Editing a minibinder against DksA

The target was the RNA polymerase-binding transcription factor DksA: MTEQELLAQPDAAYMDEAQQDFFRDLLLRQRQELQARIEGEFGELRDLERPSDEADLASREEQRQWQLRLLEREKKLLDKIDEALERLARGDYGWCQETGEPIGLRRLLLRPTATLCIEAKERQEKRERHVRHN

The starting minibinder was: MDILEALEEMAGEFSSDTRIVEYLQEAKSYVSKYLASRNENGDGEGSDNDERNLFFAMILLIKVYDRLEKNGADEKEVKELRELIDELLAMF

A model of the two together, with the target as the first chain:
Amino acid sequence: MTEQELLAQPDAAYMDEAQQDFFRDLLLRQRQELQARIEGEFGELRDLERPSDEADLASREEQRQWQLRLLEREKKLLDKIDEALERLARGDYGWCQETGEPIGLRRLLLRPTATLCIEAKERQEKRERHVRHN
Amino acid sequence: MDILEALEEMAGEFSSDTRIVEYLQEAKSYVSKYLASRNENGDGEGSDNDERNLFFAMILLIKVYDRLEKNGADEKEVKELRELIDELLAMF
């Protein structure tokens, strides 16, 4: 099923079995691509580091800091994908966790891991900025 | 400065190392996908593809940095790349 075919379906079909299968396949492909990229690229990074000399210790520390920050982002991306797949398995995928309303197909096509509708997401972002007022 | 232009100029600057050129071209492709996705959304919120594209671009740029350092590049040769890496990381 294509993206255009998905969007042409009636509102009553929201998160039926076909739509859930569409997003499951999408999330599995994204997960597989991300895992393969991480394994390949970080493996090559480690191999390239081994020929490096002690003279590059400051450069090594800078690269290590970037790798650690990137690893944190990787874990967040993988966690989001896995959590979305779990929501699909439970039958909760596609519904706003805060309001119970549909997240919407267009929003989920852009952010398959979204858990909030756009209105609830905006309220969350306002709260996060407000916390920085301390 | 246009980040795509910066990546293209770096590919020319380091053209003697084909691995660096390949990494930069692939990183440029991921950044292009990121920028195209942002323009299509129009609501200011990125897509999950945006984070993946930036992540892959970051991996490639760090590999370029590592290779330049091992090739004996000095601070001036890597300064712009370091700044690009830090800029991309801030976009997450």

Every structure and binding outcome here was predicted from a modeled interface, and none was measured.

1. K63→R/K70→R left predicted affinity about the same. In binder helix 3, R63 kept the lysine's salt bridge to target E44, while position 70 stayed at the fringe of the interface. Either positive side chain apparently served, and the starting sequence remained the working design.

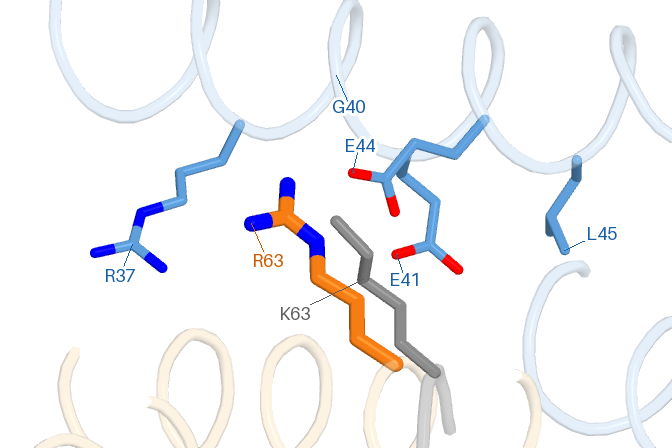
K63→R beside target E41 and E44, with the old side chain gray, the new one orange and target residues blue. Dashes in these pictures mark polar contacts in a single prediction; some don't hold up in repeat predictions, and the text doesn't count them.

2. R82→A made little difference to computed binding and was not kept. Alanine in binder helix 4 gave up the salt bridge to target E62 but still rested against target W66, suggesting that the bridge was dispensable.

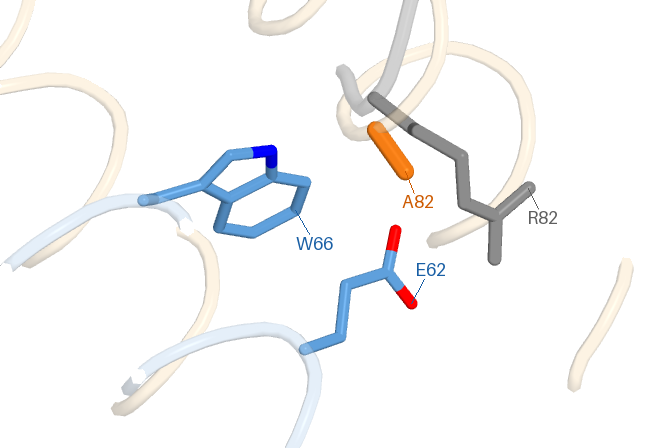
R82→A with target E62 and W66.

3. E51→T/K63→L gave a poorer predicted binder. Binder E51 had lain against target L77 and paired with target K80, while binder K63 had paired with target E44. The mutant could not be placed reliably; losing either charge may have mattered.

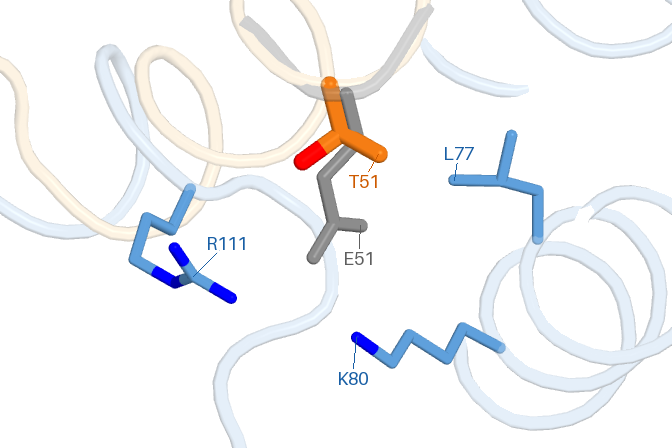
E51→T laid onto the earlier pose, near target L77 and K80.

4. With D48→N/I59→Q, predicted affinity increased, and the mutant became the working design. The binder shifted, and its residue 48 traded hydrogen bonds with target L110 and T113 for one with target Q30. Binder Q59 kept isoleucine's contact with target L70 and added hydrogen bonds to target E41 and Q67. An amide plausibly suited these partly polar surroundings, though neither helix 3 edit was tested alone.

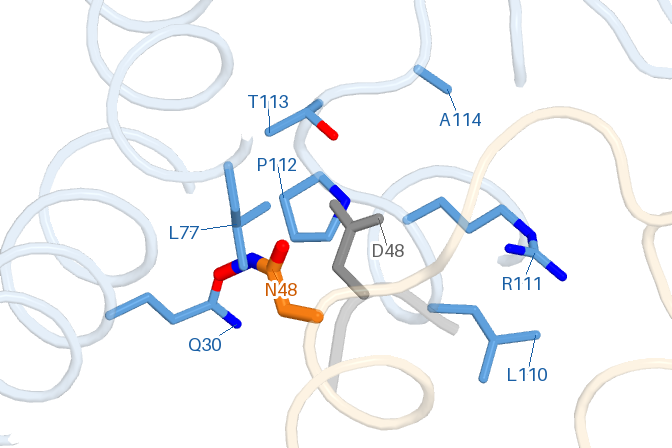
D48→N among target Q30, L110, P112 and T113.

5. Computed binding went down with E40→K/F55→E, and no dependable complex emerged. E40 in binder helix 2 had no lasting target contact, whereas F55 in binder helix 3 had nestled against target R37, L70 and E74. That made position 55 the likelier, though unproven, cause.

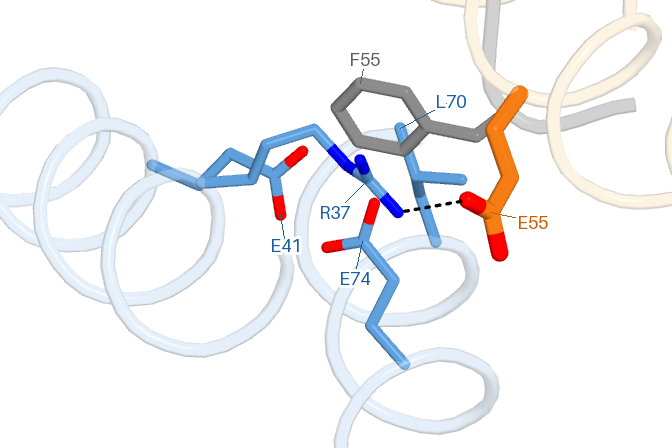
F55→E near target R37, L70 and E74.

6. E51→I/R82→D was expected to be a much weaker binder, and its placement was uncertain. Binder E51 had only grazed target L77. Since alanine had been tolerated at binder position 82, aspartate may have done harm by repelling target E62, but the isoleucine could also have contributed.

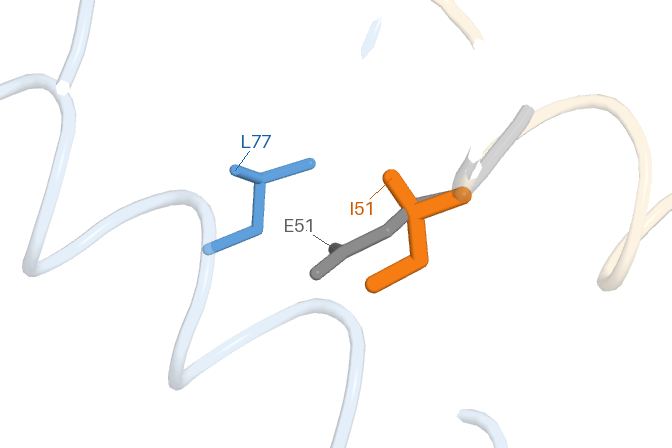
E51→I laid onto the earlier pose, beside target L77.

7. F55→D sharply decreased predicted affinity, leaving no reliable binding mode. The edit replaced a ring that had touched target L70 with a short carboxylate, which the nearby target E41 and E74 probably repelled.

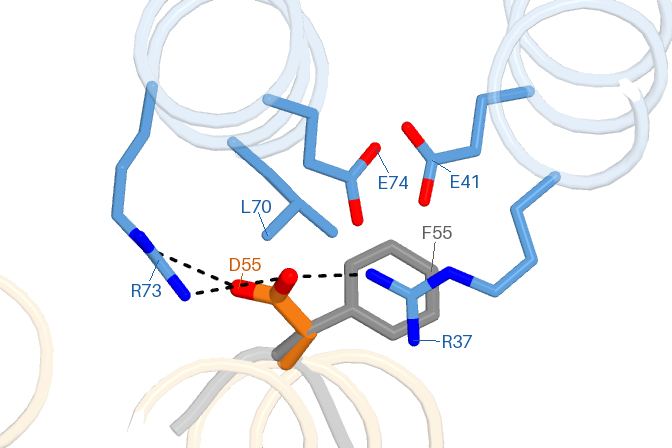
F55→D near target E41, L70 and E74.

8. After E40→L, computed binding held steady, and the working design stood. Neither side chain engaged the target consistently. Elsewhere, binder D43 gained a salt bridge to target R107, while binder Q59 lost its hold on target Q67 and L70.

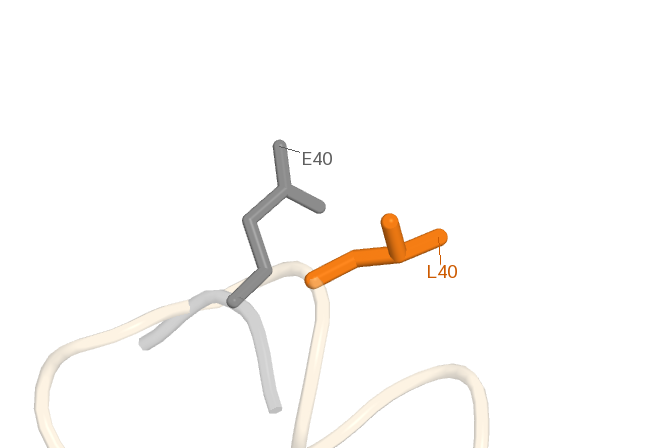
E40→L, with the old binder laid onto the new pose and no target residue close enough to draw.

9. I62→V produced a far poorer predicted binder that could not be positioned with confidence. The isoleucine in binder helix 3 had leaned on target W66. Valine is only a carbon smaller, so close nonpolar packing against that indole appeared to matter greatly.

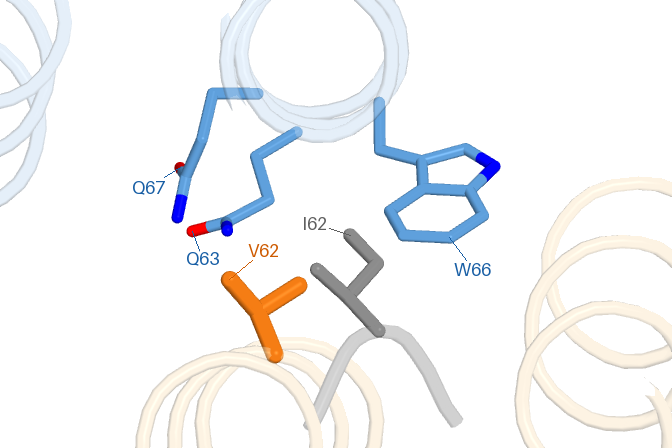
I62→V with target Q63, W66 and Q67.

10. R38→H/E45→K had no clear effect on predicted affinity and was set aside. Binder H38 brushed target R111. In the binder's loop, residue 45 lost its salt bridge to target R107 and settled against target E125, near the like charge of target K121. The loop seemed able to accommodate either charge there.

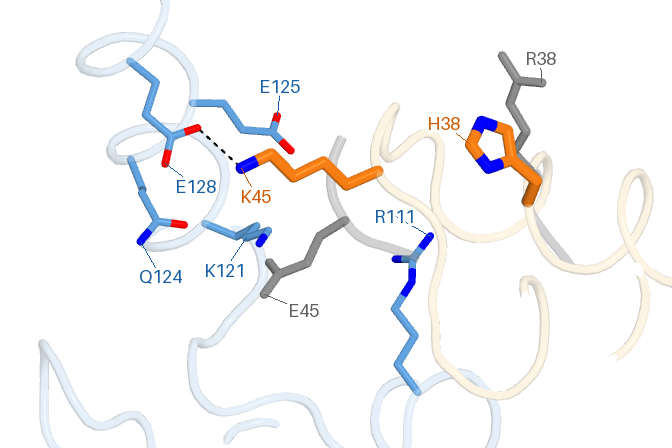
R38→H/E45→K near target R111, K121 and E125, with the old binder laid onto the new pose.

11. E45→D/D86→E was expected to bind about as well as the working design and was not adopted. Binder D45 preserved the bridge to target R107. Binder E86 kept the hydrogen bond to target W66 and reached target R69 for a salt bridge, a gain perhaps offset when binder Q59 lost its hydrogen bond to target Q67.

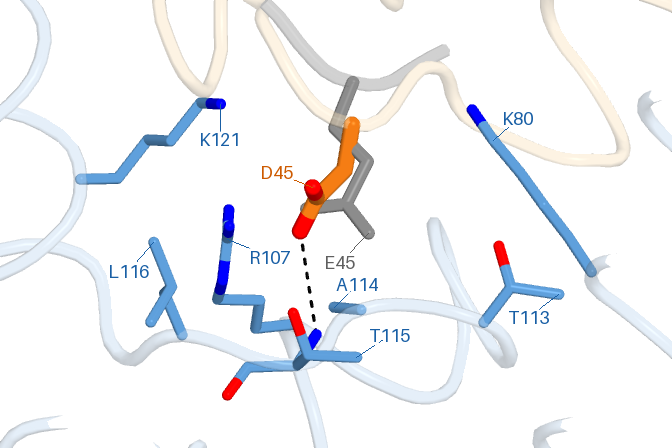
E45→D near target R107 and K121.

12. Predicted affinity decreased with D43→E/E51→I, and the modeled arrangement was unreliable. Binder D43 had only skimmed target E125 and R129, as binder E51 had target L77, so the contacts did not explain the loss. Isoleucine at 51 had now appeared in both this mutant and mutant 6, but never alone.

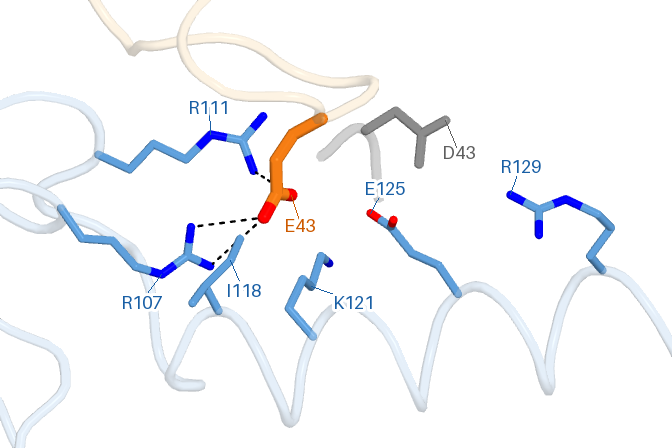
D43→E near target R107, E125 and R129.

13. M58→R/R82→W sent computed binding far down, with no trustworthy placement. Binder M58 had covered target L70, a nonpolar partner probably ill suited to arginine. Tryptophan at binder position 82 removed the bridge to target E62 and may have crowded target W66. Either edit could have been responsible.

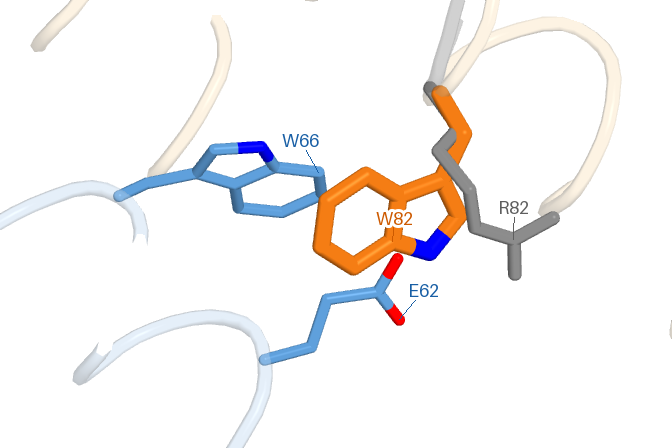
R82→W laid onto the earlier pose, beside target E62 and W66.

14. S47→M/Y65→K was a much poorer predicted binder, without a settled orientation. Binder loop residue S47 had touched target L110, while binder Y65 had hydrogen-bonded to target E62 and lain against target Q63 and W66. Lost aromatic packing was a plausible cause, as was added bulk in the loop.

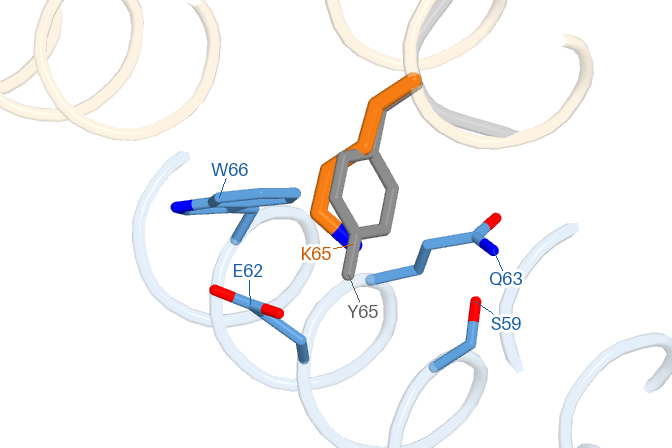
Y65→K laid onto the earlier pose, near target E62, Q63 and W66.

15. F55→T left computed binding essentially level and was not retained. Threonine still met target L70 and E74, and target R37, which the ring had touched, now hydrogen-bonded to binder Q59. The earlier losses at binder position 55 therefore seemed to reflect negative charge more than the missing ring.

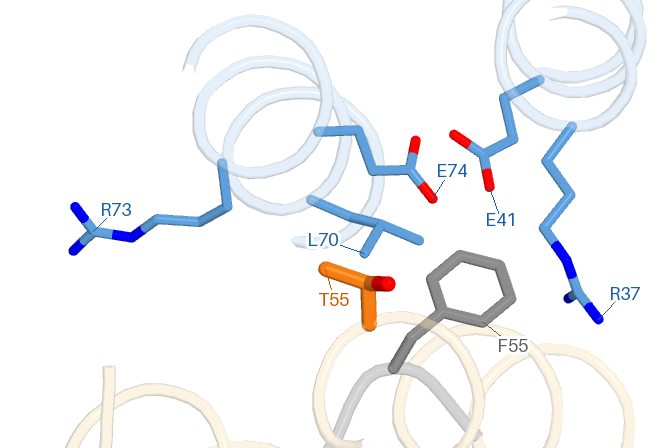
F55→T with target R37, L70 and E74.

16. E51→Q greatly increased predicted affinity and was carried into the working design. Where glutamate had only grazed target L77, glutamine sat against it and hydrogen-bonded to target E74. The neutral amide can donate a hydrogen bond to an acid that glutamate would repel, which probably explained the gain. Target R107 also switched partners, from binder E45 to binder D43.

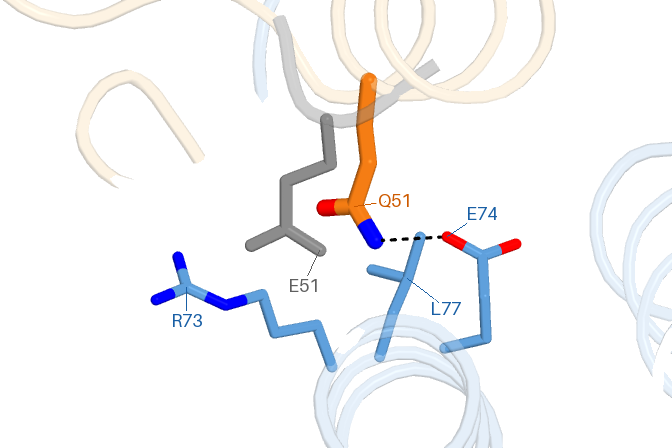
E51→Q with target R73, E74 and L77.

17. With F55→S, predicted affinity was about unchanged, so phenylalanine stayed. Serine gave up the ring's contacts with target R37 and E41 and hydrogen-bonded to target E74, while binder Q51 lost its own bond to that residue. One donor apparently stood in for another.

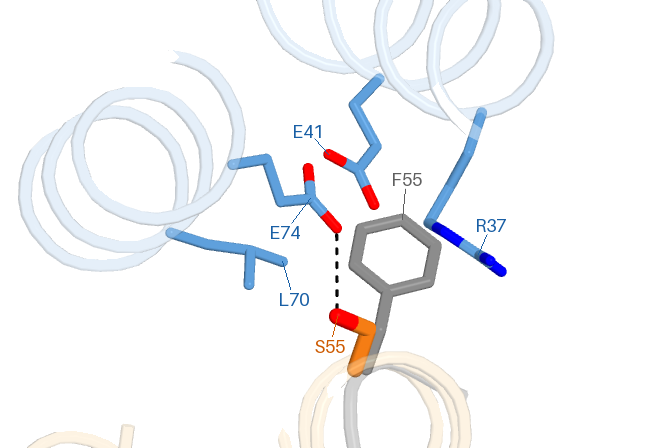
F55→S with target R37, E41 and E74.

18. N48→M/F55→L was expected to be a far weaker binder. Binder residue 48, previously against target L77, now also spread over target Q30, I81, P112 and T113, and binder L55 left target R37 and E41 for target L70. Meanwhile, binder Q51 lost its hold on target E74 and L77. The added packing may have displaced a more useful interaction, though neither edit could be blamed alone.

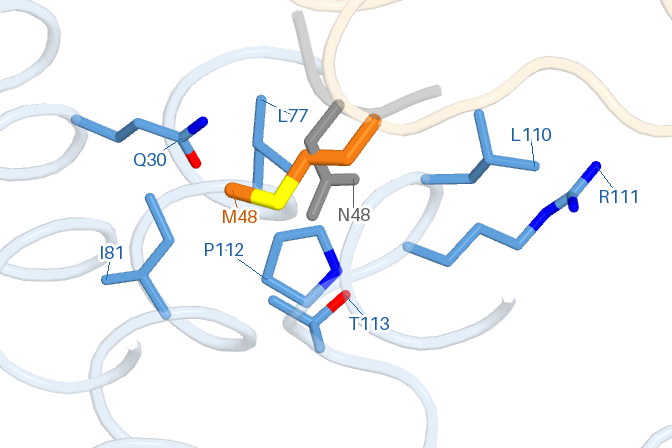
N48→M among target Q30, L77, I81 and P112.

19. Computed binding went up with G46→L/R82→A, and both edits were kept. Binder loop residue 46 still only brushed target R111. Binder A82 stayed against target W66 without the bridge to target E62, and binder N48 regained its hydrogen bond to target Q30. R82→A alone had been neutral in the starting design, hinting at an effect of leucine on loop shape, but the direct contacts did not explain the gain.

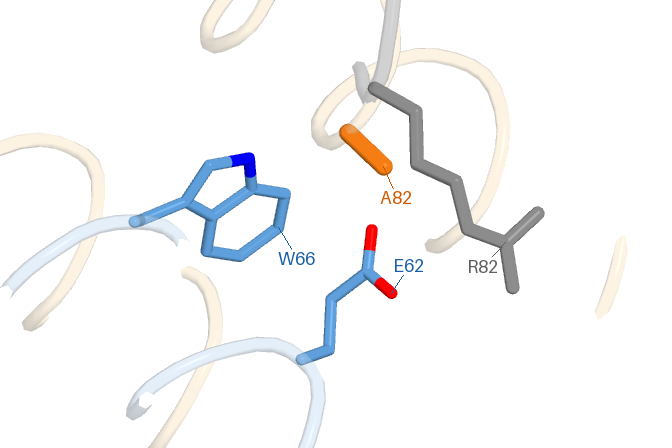
R82→A beside target E62 and W66.

The best design carried G46→L/D48→N/E51→Q/I59→Q/R82→A and was a far better predicted binder than the start: MDILEALEEMAGEFSSDTRIVEYLQEAKSYVSKYLASRNENGDGELSNNDQRNLFFAMQLLIKVYDRLEKNGADEKEVKELAELIDELLAMF

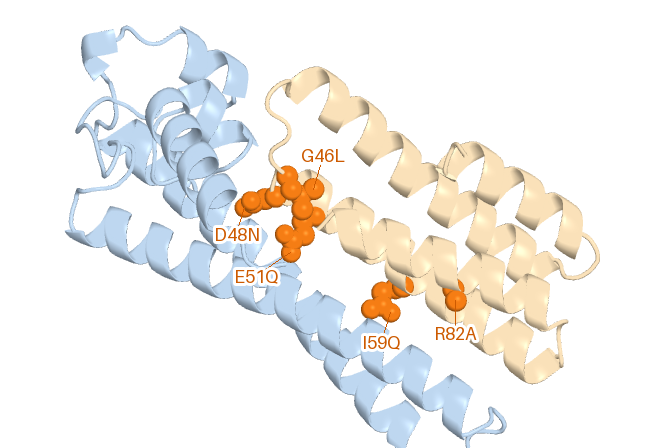
The final complex, with the target pale blue, the binder pale orange and side chains that differ from the start as orange spheres.

Against DksA, the predictions favored an interface carried by binder helix 3, with neutral amides at positions 48, 51 and 59 facing target Q30, E74 and Q67, respectively. Glutamine at 51 had the clearest support. They also favored nonpolar cover for target W66 and L70, supplied by isoleucine at binder position 62 and, on evidence from paired edits, methionine at 58 and tyrosine at 65. Binder I85 and D86 completed the surroundings of target W66, and the acidic binder loop residues 43 and 45 met target R107 and R111, although the charge at 45 appeared optional.

Binder position 55 accepted phenylalanine or a small hydroxyl side chain, and alanine sufficed at 82. The predictions argued against an acid at binder position 55 or a shortening to valine at 62. Less certainly, because the edits came in pairs, they disfavored methionine at 48, threonine or isoleucine at 51, a positive charge at 58 or 65, and aspartate or tryptophan at 82.